# Tuning a nanobody against a ribonuclease P protein

The target is the ribonuclease P protein component from Prevotellaceae.

Target sequence: MEKPFGFPKIEHLCLRTDVEALFASGSRASSVYPLRAVYRLVDHDGKEPKVKVLISVSKRCFKHAVDRNRAKRQLREAYRHHKDILREALPENTALHIGFLWLSNKPVTSAVVEERLVKLMQNVGDKLLKEQENKNNE

Starting nanobody, numbered sequentially along the chain: QVQLVESGGGLVQAGGSLRLSCAASGFIPSNAALAWFRRAPGKEREFVAAIELIDDSTFYTDSVKGRFTISRDHAKNTVSLQMNSLRPEDTAVYYCATLGFLDGLDYWGQGTRVTVSA

Predicted complex (target, then binder):
């Protein structure tokens, strides 16, 4: 049974300059093995989704495309069911660009992927909320 | 290019302690992590612990949580793995590696051997 939450194309981080900025040295990171998140805050212009996501599974992790596509599908499915974790942690007028990177060379069950992605997103959300409480310039 | 050099391996009795060091040279972006992996004889490498370079937050595999501590010395540009309450199943070659997010850019050291005798 599909949940009502989708992951439409507008939520995908795909513009070259946005992807380049995500991987620049100023972005933040967090890991819950075998997953890693790289993320940055941007100004929210009201036209774009609050969170835009890149999902990356490299050929170094899995040499066969079927295995990479399975891992990507697992991540997309887990993300779309738990999108509110990140959205609820963002301040007003702020959007998030985030990349989820698969790090293992071994397949993992969908249940484990979901558990680890939820924990990873909670860790990112907690960092975002603590930074707002501390009122530092970003 | 990045070079990672591990040290501190050796032979230790079960229940003992050992401290591994990883010296990093070259440029590593602040949004990368440094990690320890290990390879037991006849097995594939497995993740042990990592530290995020941007904020020093840490993550451990379940089997070492509470026994191993990863830490970083910013002045010496080194990452250490303090290993306490060692068990024979911790016997492995331990590798320091970058956890990058660019495909094909991860760097690995040559490894340091740890042997835990019963």

Every structure and effect described here comes from comparing computed predictions, and none has been measured.

## 1. Glu52→Leu

Is Glu52→Leu bad news for binding? Yes, the prediction is very bad news. In the starting design, this CDR2 glutamate forms a salt bridge with target Arg36, hydrogen-bonds to the side chain and backbone of Ser31, and rests against Ala29 and Ser30. With leucine, the nanobody cannot be placed reliably on the target, probably because a hydrocarbon side chain can make none of those polar bonds. The start remains the incumbent, the best design so far and the base for the next variant.

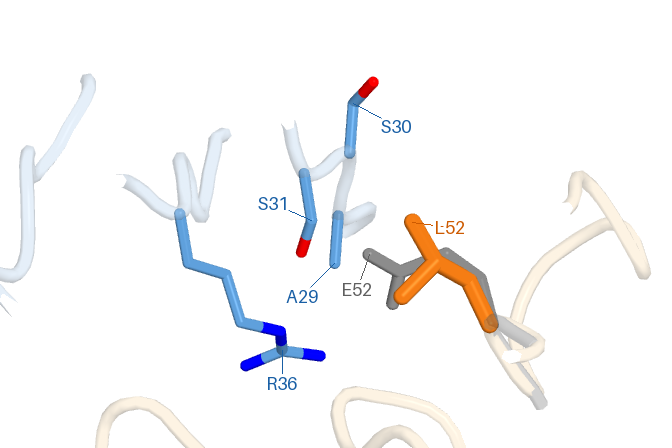
Glu52→Leu laid onto the earlier pose, with the old side chain gray, the new one orange, and target Ala29, Ser30, Ser31 and Arg36 blue. Dashes in these pictures mark polar contacts in a single prediction; the description keeps to bonds found in a majority of the models.

## 2. Ala32→Glu/Phe59→Trp

Would Ala32→Glu/Phe59→Trp hurt the binder's grip? Yes, it is predicted to weaken binding, so the incumbent stays. Ala32 in CDR1 only grazes target Arg36, while Phe59 in CDR2 lies against target Val32 and Tyr33. A glutamate near an arginine looks attractive, but both replacements need more room. The variant's binding position is uncertain, and neither change can be blamed alone.

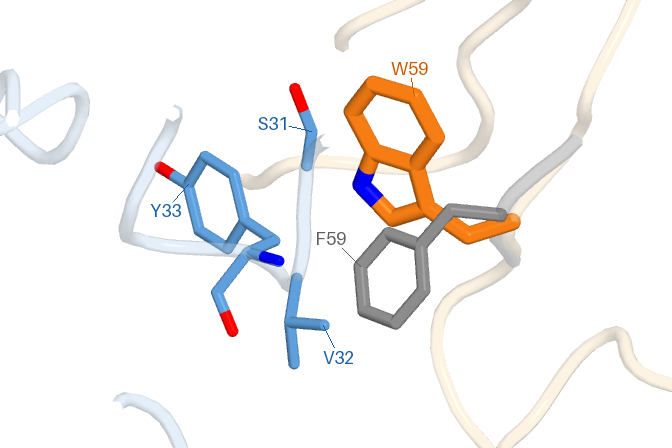
Phe59→Trp beside target Ser31, Val32 and Tyr33.

## 3. Phe101→Pro

Does Phe101→Pro help or hurt? It helps, by prediction. The CDR3 phenylalanine hardly reaches target Phe23, whereas the smaller proline settles against it. Elsewhere, binder Asn31 gains a hydrogen bond to the backbone of target Ser27, and binder Glu52 loses touch with target Ala29. Proline restricts the backbone and may hold the loop in a shape that suits this nonpolar patch. The variant becomes the incumbent.

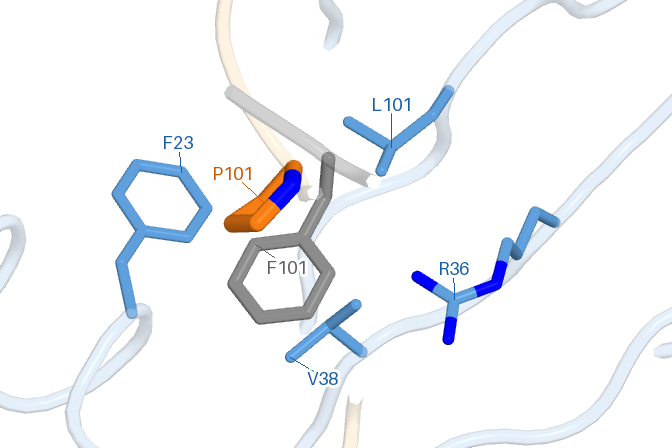
Phe101→Pro with target Phe23, Arg36, Val38 and Leu101.

## 4. Pro29→Thr/Asn31→Leu

Is Pro29→Thr/Asn31→Leu bad news for the nanobody? Yes, predicted binding is far worse. In the incumbent's CDR1, Pro29 leans on target Ser25. Asn31 hydrogen-bonds to the target backbone at Ala24 and Ser27, touches Ser27 and Arg28, and bonds to Arg36 through its own backbone. The variant has no dependable placement. It gives up a rigid residue and a polar side chain together, so the cause is unresolved, and neither change is kept.

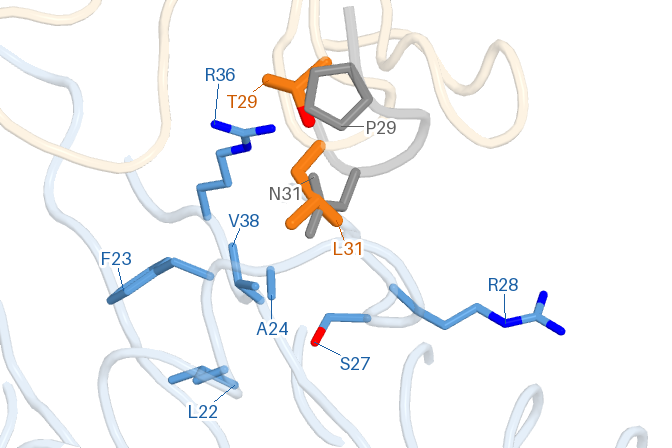
Pro29→Thr/Asn31→Leu near target Phe23, Ala24, Ser27, Arg28 and Arg36.

## 5. Leu102→Lys/Asp103→Pro

Would Leu102→Lys/Asp103→Pro loosen the binder's hold? No, it is expected to improve it. In CDR3, Lys102 keeps the contact that leucine makes with target Phe23, plausibly through its long hydrocarbon stem. Position 103 trades aspartate's contact with target Ser58 for proline's with Phe23 and Leu101, while binder Pro29 leaves target Ser25. Added nonpolar contact and a stiffer loop could explain the gain, though the credit belongs to the pair. Both changes are carried forward.

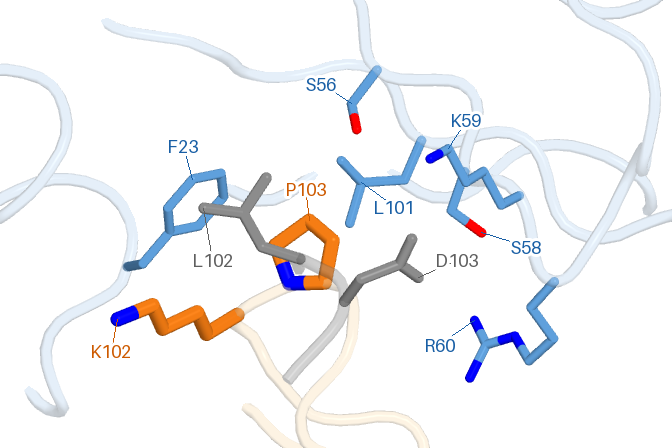
Leu102→Lys/Asp103→Pro with target Phe23, Ser58, Arg60 and Leu101.

## 6. Ala33→Gln/Glu52→Trp

Does Ala33→Gln/Glu52→Trp help or hurt? It hurts modelled binding severely. Ala33 in CDR1 sits at the edge of target Arg36, the residue that binder Glu52 pairs with while also bonding to target Ser31. The variant adds bulk at both positions and removes the negative charge, and no convincing complex emerges. This fits a need for Glu52, although Gln33 may contribute. The incumbent stands.

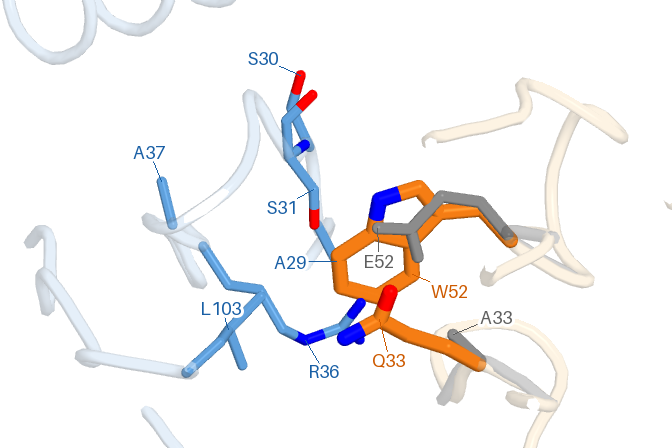
Ala33→Gln/Glu52→Trp laid onto the earlier pose, near target Ser30, Ser31 and Arg36.

## 7. Pro101→Leu

Is Pro101→Leu bad news for binding? Yes, the predicted loss is large, and proline stays. Its snug contact with target Phe23 dwindles to a light touch, and the return of binder Pro29 to target Ser25 does not compensate. Leucine and phenylalanine are both larger and more hydrophobic than proline, yet both fare worse here. Position 101 seems to depend on shape more than on greasiness.

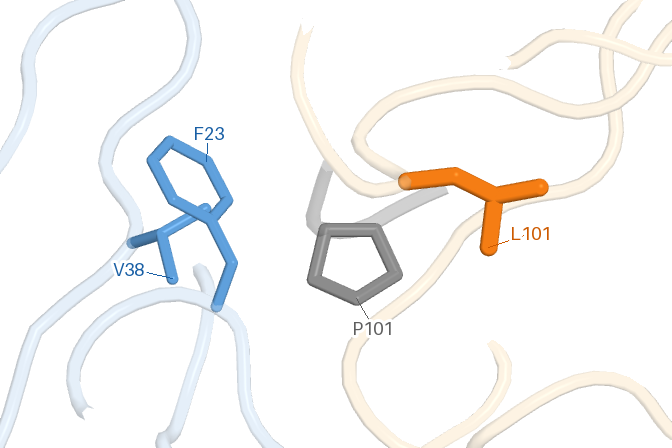
Pro101→Leu beside target Phe23 and Val38.

## 8. Gly100→Thr

Would Gly100→Thr hurt the grip on the target? Yes, the computed grip weakens. This CDR3 glycine brushes target Arg36, while threonine finds no lasting partner. Binder Pro29 gains contact with target Ser25, and binder Thr61 a hydrogen bond to target Tyr33, so the contacts alone do not explain the loss. The loop may need glycine's small size or backbone freedom. The change is dropped.

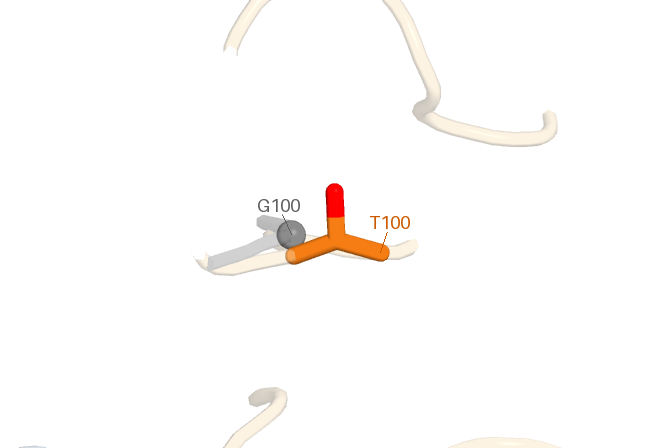
Gly100→Thr, with no target residue close enough to be drawn.

## 9. Asp106→Pro

Does Asp106→Pro help or hurt? It helps predicted binding. The CDR3 aspartate has a salt bridge with target Arg60, whereas proline only skims target Tyr33 and Leu103. Locally that looks like a poor trade, but the whole nanobody shifts. Framework Phe37 now meets target Tyr33, and binder Glu52 regains its contact with target Ser30 and its bond to the Ser31 backbone. Binder Asn31 lets go of target Ser25 and Ser27. The benefit probably comes from this reseating, and the variant becomes the incumbent.

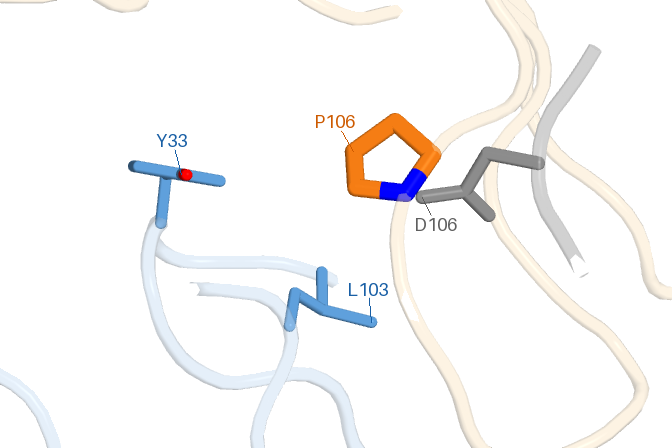
Asp106→Pro with target Tyr33 and Leu103, the old binder laid onto the new pose.

## 10. Asn31→Leu

Is Asn31→Leu on its own bad news? No, the prediction is neither good nor bad. Leucine loses the hydrogen bond to the backbone of target Ala24 but nestles against Phe23, Ser27 and Arg28, apparently an even exchange. Its own backbone still bonds to target Arg36. This casts suspicion on Pro29→Thr, or the combination, in variant 4, though the nanobody has changed since then. The incumbent keeps Asn31.

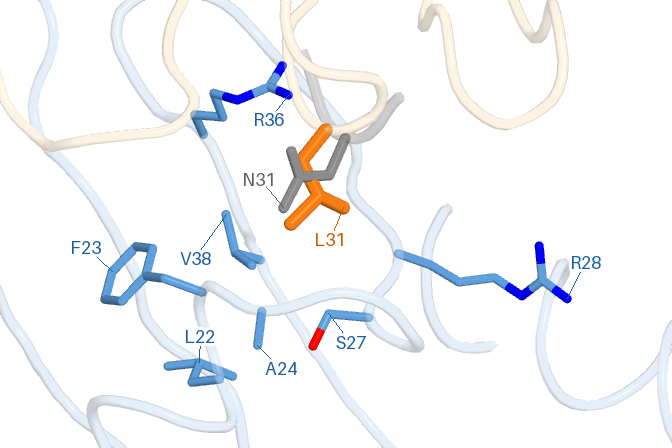
Asn31→Leu among target Phe23, Ala24, Ser27, Arg28 and Arg36.

## 11. Asn31→Trp/Glu52→His

Would Asn31→Trp/Glu52→His weaken the binder's hold? Yes, it is predicted to weaken it greatly, and the incumbent is unchanged. The original residues together bond to target Ala24, Ser31 and Arg36, and without them the binding position is unreliable. Histidine can form hydrogen bonds but offers arginine no negative charge. The bulky Trp31 may share the blame, but all three variants lacking Glu52 fall far behind.

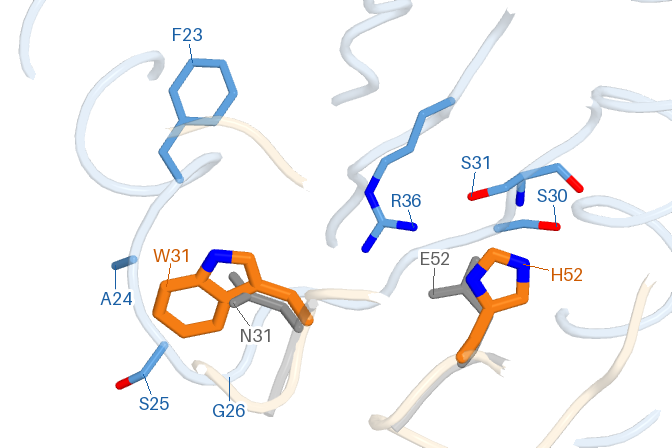
Asn31→Trp/Glu52→His laid onto the earlier pose, near target Phe23, Ala24, Ser31 and Arg36.

## 12. Phe59→Tyr/Pro106→Ile

Does Phe59→Tyr/Pro106→Ile help or hurt? It hurts, according to the prediction. Tyr59 keeps the contact with target Val32 and adds one with Tyr33, including a hydrogen bond to its backbone. Ile106, however, has no consistent partner, and neighbouring Leu105 comes away from target Arg60, Cys61 and Ser104. That loss may outweigh several new contacts, such as a bond from the binder's Gly104 backbone to target Arg60. Neither change is tested alone, and neither is kept.

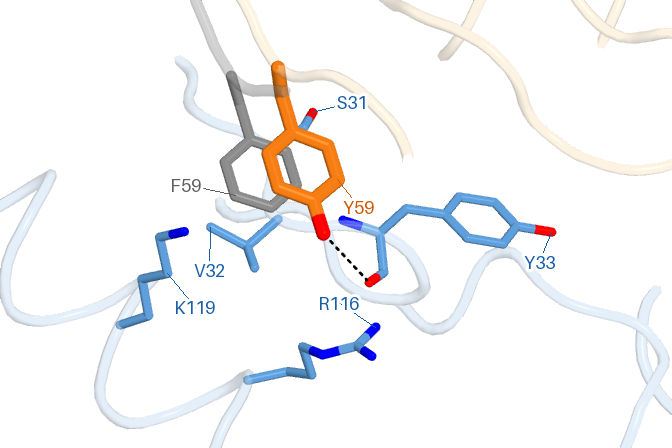
Phe59→Tyr with target Ser31, Val32 and Tyr33.

## 13. Leu99→Trp

Is Leu99→Trp bad news for binding? No, the modelled result is about the same. Leu99 in CDR3 rests against target Arg36 and Leu103. Tryptophan keeps both, reaches Tyr33 and hydrogen-bonds to Ser31, while binder Asn31 and Gly100 gain bonds of their own. The contacts do not explain why this richer interface brings no advantage. The incumbent retains leucine.

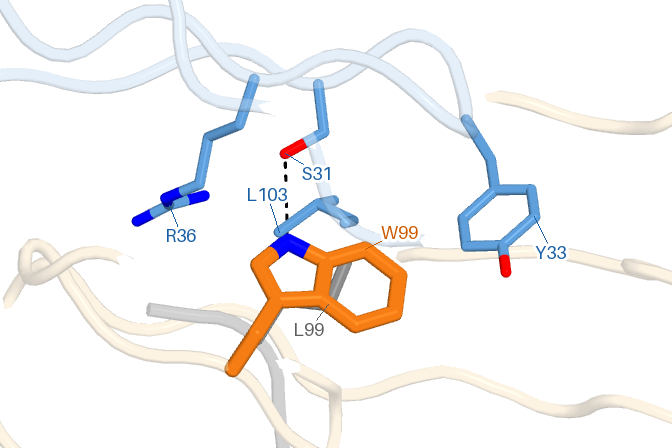
Leu99→Trp among target Ser31, Tyr33, Arg36 and Leu103.

## 14. Gly100→Ile

Would Gly100→Ile hurt the nanobody's grip? Yes, binding is expected to weaken, so glycine stays. Its glancing contact with target Arg36 becomes a hydrogen bond from the isoleucine backbone, and binder Pro101 reaches target Val38, while binder Glu52 slips off target Ala29. Like threonine, isoleucine branches right next to the backbone. Both may strain the loop in a way that extra contacts cannot repay.

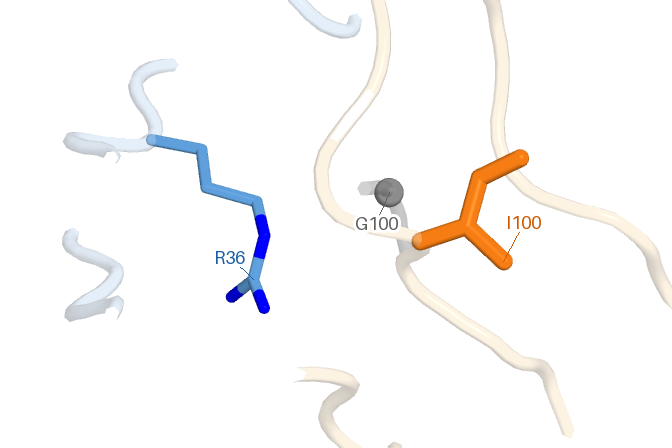
Gly100→Ile beside target Arg36.

## 15. Phe59→His

Does Phe59→His help or hurt? Neither, as predicted binding holds steady. Histidine preserves the contact with target Val32 and adds one with Ser31. A smaller, more polar ring seems to serve about as well here, and the incumbent keeps phenylalanine.

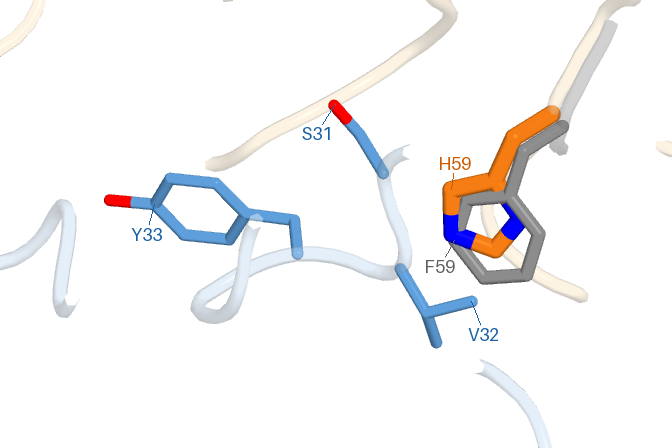
Phe59→His with target Ser31, Val32 and Tyr33.

## What this target wants from a binder

The best design is variant 9, which carries Phe101→Pro/Leu102→Lys/Asp103→Pro/Asp106→Pro, all in CDR3. It is predicted to bind far better than the start, and its interface is modelled with confidence.

Final sequence: QVQLVESGGGLVQAGGSLRLSCAASGFIPSNAALAWFRRAPGKEREFVAAIELIDDSTFYTDSVKGRFTISRDHAKNTVSLQMNSLRPEDTAVYYCATLGPKPGLPYWGQGTRVTVSA

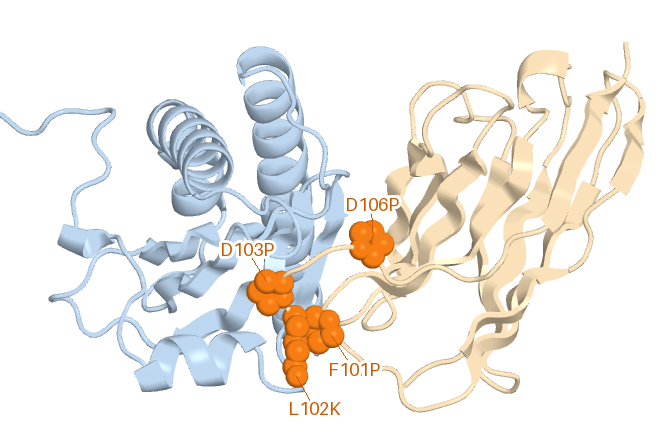
The whole final complex, with the target pale blue, the binder pale orange and the side chains that differ from the start as orange spheres.

Above all, the predictions favor glutamate at binder position 52, where it pairs with target Arg36 and bonds to Ser31. Around that polar anchor, binder Phe37 and Phe47 meet target Tyr33. Binder Glu44 pairs with target Lys106, and binder Asp55 and Ser57 engage target Lys127, although no variant tests these supporting positions.

In CDR3, the predictions favor compact residues that shape the loop. These are glycine at 100, proline at 101 and 106, and the Lys102/Pro103 pair, with Pro103 against target Phe23. Binder Leu105 lies across target Arg60, Cys61, Ser104 and Asn105. Other binder positions allow a choice: asparagine or leucine at 31, phenylalanine or histidine at 59, and leucine or tryptophan at 99.

The predictions argue against removing the charge at 52, placing a branched side chain at 100, or swapping Pro101 for a larger hydrophobic residue. Paired changes also suggest caution in replacing Pro29 or Pro106, or enlarging positions 32 and 59 together. Against this target, keeping the anchor and the shape of CDR3 appears to matter more than adding contacts.